The starting design was an antibody Fv set against an HTH arsR-type domain-containing protein from Gammaproteobacteria. All structures and outcomes here were computed rather than measured, and real binding may differ.

Target sequence: MVNETDINTDMNQSTKQVAMLAILKALAHPMRLKIIVDLINDEEGAERHCTSFGLTVAKATRSHHFKLLKDVGLISHIDKGNHSLAKLRREELEEEFPGLIRLLKNA

Starting design: VH: EVQLVQSGAEVKKPGASVKVSCKASGYTNEYQAIHWVRQAPGQGLEWIGGIVPGLDYIKYRQKFQGRVTMTADTSTSTVYMELSSLRSEDTAVYYCARPDGEFARERFSLEFAVWGQGTLVTVSS VL: DVQVTQSPSSLSASVGDRVTITCRSSQSLLGSDGKNDLSWYLHKPGKAPQLLIYEASNRASGVPDRFSGSGSGTDFTLTISSLQPEDFATYYCMQSLYDPFTFGQGTKVEIK

Predicted structure:
């Protein structure tokens, strides 16, 4: 159990821990998990239009989900007017969190 | 463009409390930390602590533990720092600051790229 | 707490001079990621601090080329290659590897 008063004295470890907490919180939602699992199961380097995930929700709700996934470092995307492409940050996630993508692929 | 706008100057008596606000505008990321730094007259800069608004993750410098409370309202992109049991040595300009990174993992060990304008808190009898 | 100590505490220089300020840390600031968690700030009275250099040697966005940082481990230097009138300020280094974050005591640069 992590103690708030003594998480660690090395701020790099604190930063990594906070990053994992943010990622886990973002993934604790069915639509966001679906988006990430779909991207994991795509070919490496795939870019997807944000409307291609089969989400039947309002545009504002969809935009919110992609912002959260971007904000926590799970995806990158290019939003150029009516072109919104999402790409999994696969290489960075494998480097920083080994095994995370493998775990999620089988979810 | 990200800006941090702080609440106005305050004059307090010893023993009182002060609550300073820091509102972010422009692009915001609730998983980025907001830090508080102060400068007393004739002194250098001193880090007080930080908060990640989107998480229950708060870190106070031990010197201030028990007197400082940091909170956030993510719906208004505003963080607050409250300092209680004020003493004359708490007279200072209080700044909020954050990194300029877009990604959550740059939250605590990062440079302070964006600063609020500062809030003068004067503690005098 | 990790102490960072600046030298000198103050200096006077003319426009056009080369100025160097040193920052020495009581512990190495080279993190496990191979980066030095040392940054430099400029602070003028009545204004917020301004980030100049991060990770010991990287200029922040919009910072003029005359500012440069160098060093690794425990010894760091900020250099202003040709001092300008707007560079009159107090300069601070900050370490961000260890809790708590700590600033140097400041170096006041006065223009003659």
């Amino acid at each position: 159990m992590v103690n708030e008063t003594d998480i660690n004295t090395d701020m790099n470890q604190s930063t990594k821990q906070v990053a994992m907490l943010a990622i886990l919180k973002a993934l604790a939602h069915p639509m966001r998990l679906k988006i990430i699992v779909d991207l994991i199961n795509d070919e490496e380097g795939a870019e997807r239009h944000c409307t291609s995930f089969g989400l039947t929700v309002a545009k504002a709700t969809r935009s919110h989900h992609f912002k959260l996934l971007k904000d926590v470092g799970l995806i990158s995307h290019i939003d150029k007017g009516n072109h919104s492409l999402a790409k999994l940050r696969r290489e960075e996630l494998e480097e920083e969190f080994p095994g995370l993508i493998r775990l999620l692929k089988n979810a | 463009e990200v800006q941090l706008v702080q609440s106005g100057a305050e004059v307090k008596k010893p023993g009182a409390s002060v609550k300073v606000s820091c509102k972010a505008s422009g692009y915001t990321n609730e998983y980025q930390a907001i830090h508080w730094v102060r400068q007393a007259p004739g002194q250098g800069l001193e880090w007080i602590g930080g908060i990640v608004p989107g998480l229950d993750y708060i870190k106070y410098r031990q010197k201030f533990q028990g007197r400082v409370t940091m909170t956030a309202d993510t719906s208004t992109s505003t963080v607050y720092m409250e300092l209680s049991s004020l003493r004359s040595e708490d007279t200072a300009v209080y700044y909020c600051a954050r990194p300029d990174g877009e990604f959550a993992r740059e939250r605590f060990s990062l440079e302070f790229a964006v600063w609020g304008q500062g809030t003068l808190v004067t503690v005098s009898s | 707490d990790v102490q960072v100590t600046q030298s000198p505490s103050s200096l006077s220089a003319s426009v056009g001079d080369r100025v160097t300020i040193t920052c020495r840390s009581s512990q190495s600031l080279l993190g496990s990621d191979g980066k030095n968690d040392l940054s430099w700030y400029l602070h003028k009275p009545g204004k917020a601090p301004q980030l100049l250099i991060y990770e010991a040697s990287n200029r922040a966005s919009g910072v003029p080329d005359r500012f440069s940082g160098s060093g690794s481990g425990t010894d760091f230097t900020l250099t202003i290659s040709s001092l300008q009138p707007e560079d009159f300020a107090t300069y601070y280094c900050m370490q961000s590897l260890y809790d708590p974050f700590t600033f140097g005591q400041g170096t006041k640069v006065e223009i003659k």

Residues were numbered sequentially along each chain, without an antibody numbering scheme. In heavy-chain CDR-H1, Y27 and N29 hydrogen-bonded to target D71, T28 made a backbone hydrogen bond to target K67, and Y31 lay against target A22 and V72. In CDR-H2, G54 made a backbone hydrogen bond to target K25, L55 covered target V18, L21 and A22, Y57 touched target V18, and K59 met target M11.

In CDR-H3, F103 rested on target R89, A104 on target V72, and F108 on target M11 and V18. Target M11 also met light-chain F101 and formed a backbone-to-backbone hydrogen bond with light-chain L97.

## Design 1: heavy-chain 108

The binder with heavy-chain F108->W was a stronger predicted hit than the start. The tryptophan kept the contact with target V18 and exchanged target M11 for T15. Its broader ring may have covered this face of the helix better. This design became the running best.

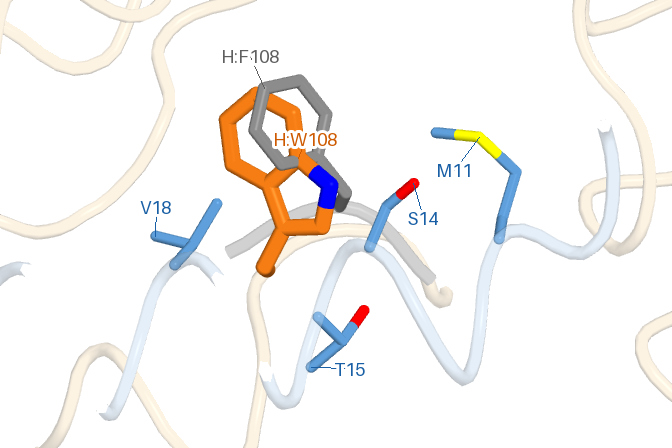
Heavy-chain F108->W, with the old side chain in gray, the new one in orange, and target M11, S14, T15 and V18 in blue. Only one of the repeated predictions is pictured each time, with dashes for its possible hydrogen bonds; the text follows the consensus of the predictions, so the two can differ.

## Design 2: heavy-chain 54

Per the model, heavy-chain G54->R probably impaired recognition of the target severely. Glycine had made a backbone hydrogen bond to target K25, whereas the variant could not be placed reliably. The loop may have needed glycine's small size or backbone freedom. Glycine was kept.

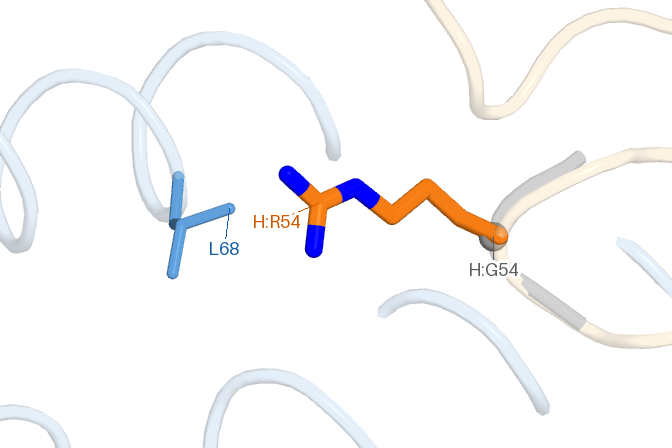
Heavy-chain G54->R, shown with target L68.

## Design 3: heavy-chain 55

With heavy-chain L55->I in place, predicted binding was about the same as for the running best. Leucine had touched target L21 and A22, and isoleucine reached V18 as well. This hydrophobic patch seemed to accept either isomer, and leucine stayed.

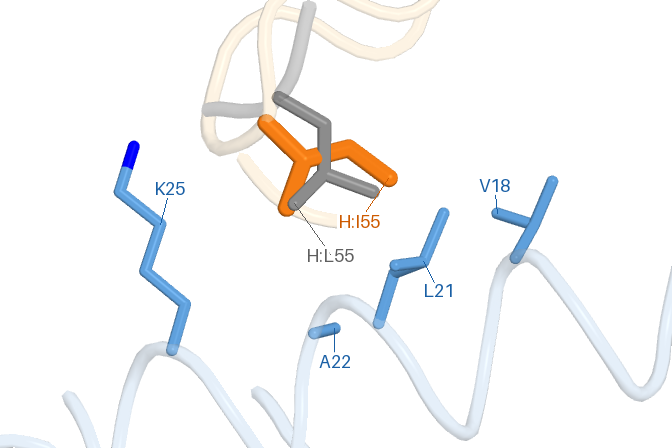
Heavy-chain L55->I beside target V18, L21, A22 and K25.

## Design 4: heavy-chain 102

By the model's reckoning, the heavy-chain E102->T variant was about as good a binder as the running best. Glutamate's salt bridge to target K70 disappeared, and threonine found no lasting partner. The bridge probably contributed little, as is common when water competes for charged groups. Glutamate was retained.

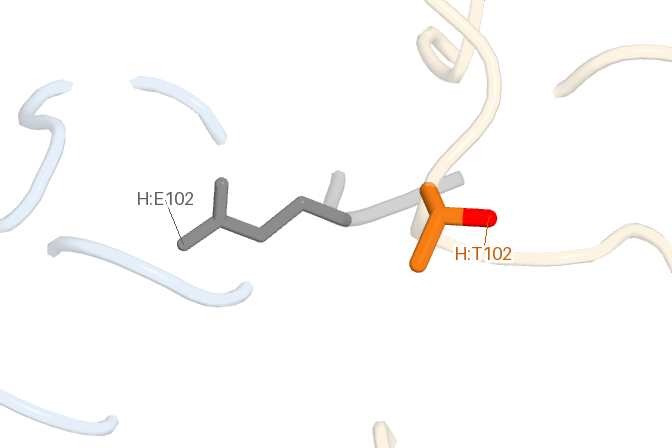
Heavy-chain E102->T, with the old binder laid onto the new pose and no target residue near enough to draw.

## Design 5: heavy-chain 104 and light-chain 97

The binder with heavy-chain A104->F and light-chain L97->R was a stronger predicted hit than the running best. Alanine had only grazed target D71, while phenylalanine settled among target A19, G73, E92, L93, E96 and F97, apparently filling a largely hydrophobic pocket. Arginine kept the backbone hydrogen bond with target M11 and added a salt bridge to target D10.

Elsewhere, heavy-chain W47 met target M11 and light-chain Y98 left target T9. This comparison alone could not divide the credit, and both substitutions were carried forward.

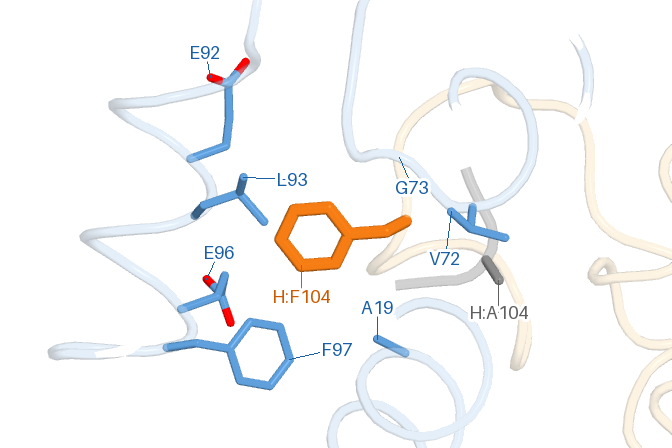
Heavy-chain A104->F among target A19, V72, G73, E92, L93, E96 and F97.

## Design 6: heavy-chain 107 and light-chain 101

Per the model, heavy-chain R107->L with light-chain F101->A probably enhanced recognition. Arginine had lain against target A19 and V72 and hydrogen-bonded to the V72 backbone. Leucine instead touched target V18 and V72, a plausible match for a nonpolar side chain. Alanine gave up most of phenylalanine's contact with target M11.

Target M11 also lost heavy-chain K59 but gained heavy-chain L110. Among other shifts, heavy-chain L55 reached target K25 and heavy-chain Y57 reached target S14. Neither substitution was tested alone, and both entered the running best.

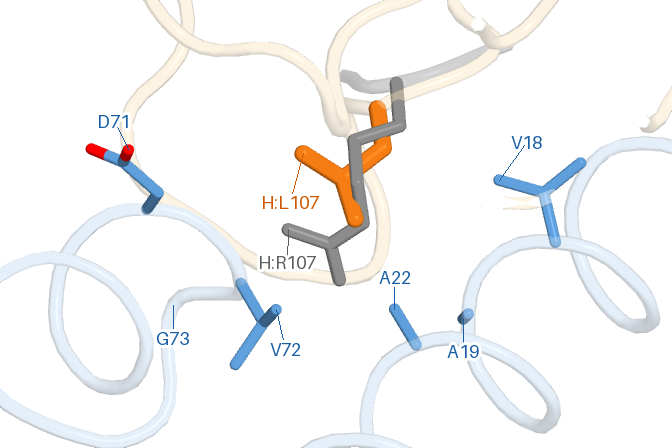
Heavy-chain R107->L near target V18, A19, A22, D71, V72 and G73.

## Design 7: heavy-chain 31 and 55

With heavy-chain Y31->H and L55->Y in place, predicted binding was far weaker than for the running best. Histidine kept target V72 and met D71, but lost target K25 and L68. The new tyrosine retained target L21, A22 and K25 but lost V18. Heavy-chain E102 gained a salt bridge to target K70. Poorer nonpolar packing at either substituted position could have caused the drop, and the pair was discarded.

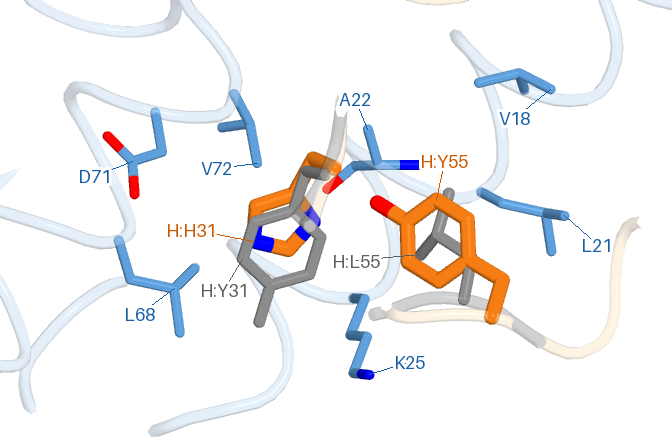
Heavy-chain L55->Y and Y31->H with target V18, L21, A22, K25, L68, D71 and V72.

## Design 8: heavy-chain 28 and 105

By the model's reckoning, the variant with heavy-chain T28->V and R105->H bound about as well as the running best. Valine preserved the backbone hydrogen bond to target K67, which needed no threonine hydroxyl. Histidine replaced arginine's salt bridge to target E96 with a hydrogen bond and also touched target T15, perhaps an even trade. Neither substitution was adopted.

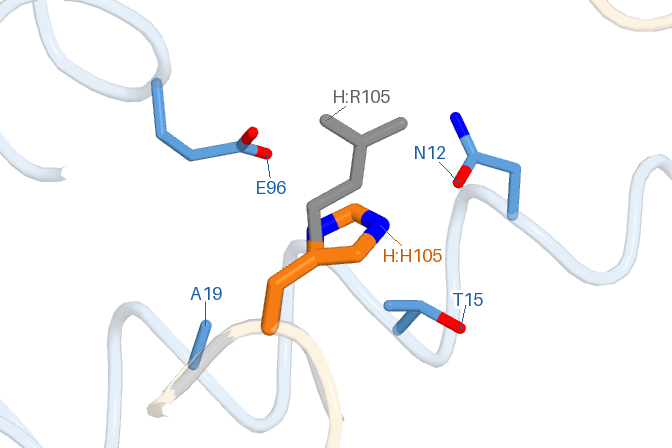
Heavy-chain R105->H near target N12, T15, A19 and E96.

## Design 9: light-chain 97

The binder with light-chain R97->L, a return to the starting residue, was predicted to be a comparable hit to the running best. There, arginine had formed a salt bridge with target D6 and a backbone hydrogen bond with T9. Leucine bonded backbone to backbone with target M11 instead. This tolerance suggested that heavy-chain A104->F had supplied most of the gain in design 5. Arginine stayed.

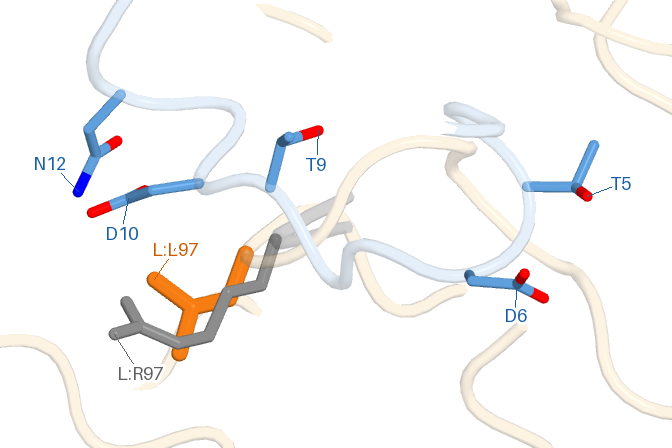
Light-chain R97->L alongside target T5, D6, T9, D10 and N12.

## Design 10: heavy-chain 105 and light-chain 99

Per the model, heavy-chain R105->E with light-chain D99->Y probably left recognition intact. Glutamate lost the salt bridge to target E96 and only brushed target T15 and A19. Tyrosine removed a negative charge from beside target D10, lay along target D6, T9, M11 and S14, and hydrogen-bonded to S14 and the T9 backbone. A loss and a gain may have cancelled, or both may have been small. The running best was unchanged.

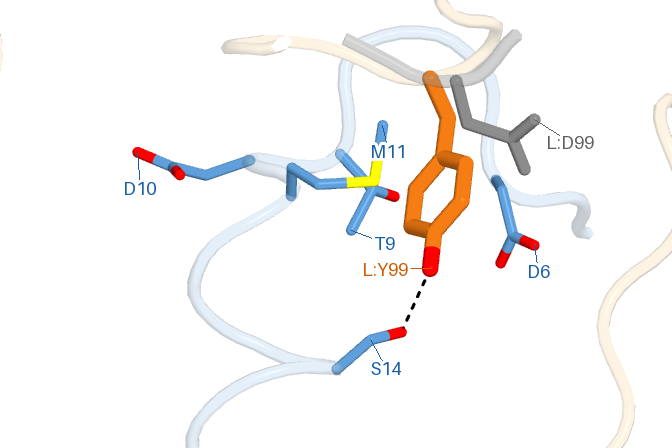
Light-chain D99->Y with target D6, T9, D10, M11 and S14.

## Design 11: heavy-chain 108

With heavy-chain W108->Y in place, modelled binding was weaker than for the running best. Tryptophan had spanned target S14, T15 and V18, whereas tyrosine exchanged S14 for A19. Nearby, heavy-chain V52 left target V18 and heavy-chain Y57 lost its hydrogen bond to target S14. As in design 1, the fused ring seemed to fit better than a single ring, and tryptophan was kept.

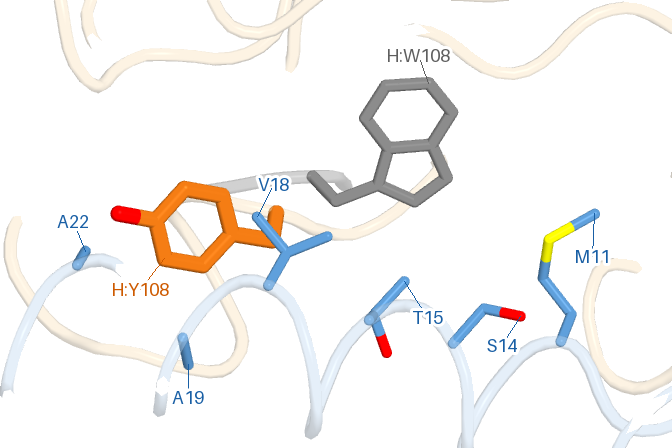
Heavy-chain W108->Y beside target M11, S14, T15, V18, A19 and A22.

## Design 12: heavy-chain 28 and 55

By the model's reckoning, the variant with heavy-chain T28->Q and L55->W was a far weaker binder than the running best. Threonine had made a backbone hydrogen bond to target K67, and leucine had covered target V18, L21, A22 and K25. No dependable arrangement emerged for the variant, so its contacts could not explain the result. Crowding by tryptophan would have been consistent with design 7, though glutamine could not be ruled out. Both were dropped.

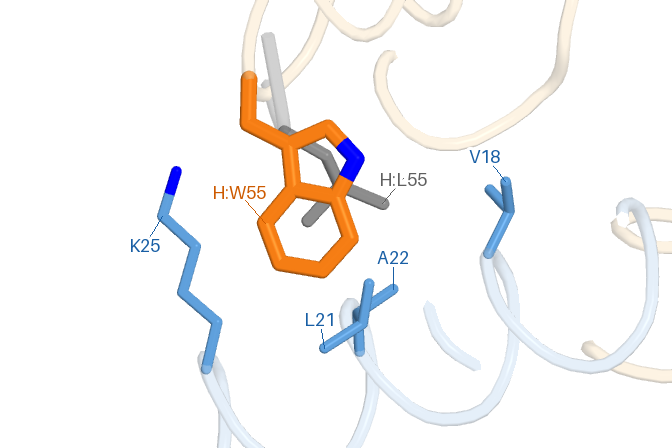
Heavy-chain L55->W with target V18, L21, A22 and K25.

## Design 13: heavy-chain 31 and 108

The binder with heavy-chain Y31->N and W108->D was a much weaker predicted hit than the running best. Asparagine touched target A22 and V72 but no longer reached K25 or L68. Aspartate made a backbone hydrogen bond to target T15, but gave up the packing on S14 and T15 and put a charge against V18. Replacing large aromatics with small polar groups probably cost buried surface, though their separate effects were unknown. Neither was kept.

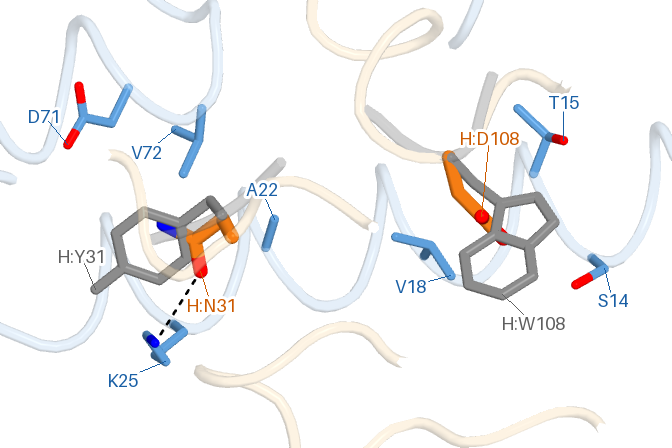
Heavy-chain Y31->N and W108->D with target S14, T15, V18, A22, K25, D71 and V72.

## Design 14: heavy-chain 103

Per the model, heavy-chain F103->G probably enhanced recognition. Phenylalanine had rested on target E92, while glycine only skimmed target V72, G73 and R89, so its own contacts did not explain the gain. Heavy-chain R105, however, now lay against target E92 and formed a salt bridge with E95. Removing the ring may have let CDR-H3 settle more favorably. The substitution was kept.

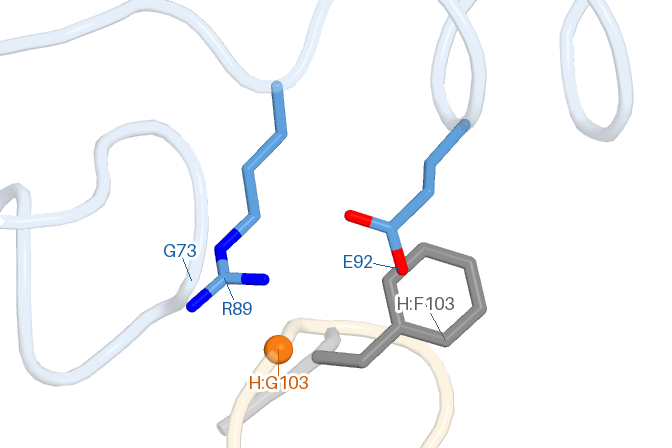
Heavy-chain F103->G near target G73, R89 and E92.

## The resulting design and the target's preferences

Design 14 was the best overall, predicted to bind far better than the start, with a confidently modelled interface. It carried heavy-chain F103->G, A104->F, R107->L and F108->W, plus light-chain L97->R and F101->A.

Final design: VH: EVQLVQSGAEVKKPGASVKVSCKASGYTNEYQAIHWVRQAPGQGLEWIGGIVPGLDYIKYRQKFQGRVTMTADTSTSTVYMELSSLRSEDTAVYYCARPDGEGFRELWSLEFAVWGQGTLVTVSS VL: DVQVTQSPSSLSASVGDRVTITCRSSQSLLGSDGKNDLSWYLHKPGKAPQLLIYEASNRASGVPDRFSGSGSGTDFTLTISSLQPEDFATYYCMQSRYDPATFGQGTKVEIK

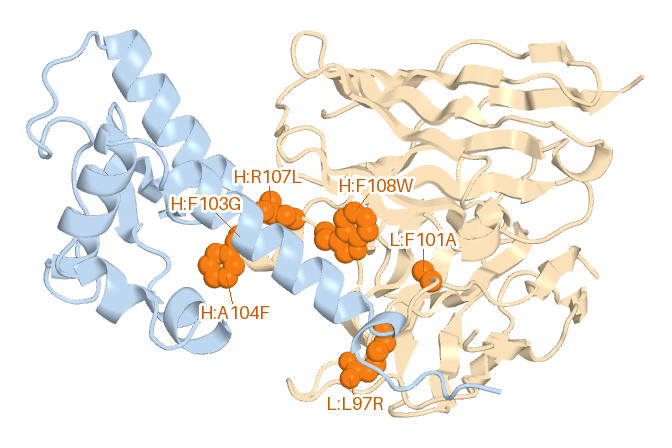
The whole final complex, with the target in pale blue, the binder in pale orange, and side chains that differ from the start as orange spheres.

The predictions favored an interface carried by heavy-chain nonpolar packing: phenylalanine at 104 in the pocket around target A19, I23, L93 and F97, and tryptophan at 108 across target S14, T15 and V18. Paired substitutions gave less direct support for heavy-chain leucine at 107 against target V18 and V72, and tyrosine at 31 against target K25, L68 and V72. Leucine or isoleucine suited heavy-chain 55, and glycine was preferred at heavy-chain 54 and 103. Salt bridges from heavy-chain 102 and 105 and light-chain 97 appeared replaceable where tested.

On the heavy chain, the predictions argued against arginine at 54, phenylalanine at 103 and smaller rings at 108. On paired evidence only, they also favored avoiding bulky aromatics at 55 and smaller polar residues at 31 or 108.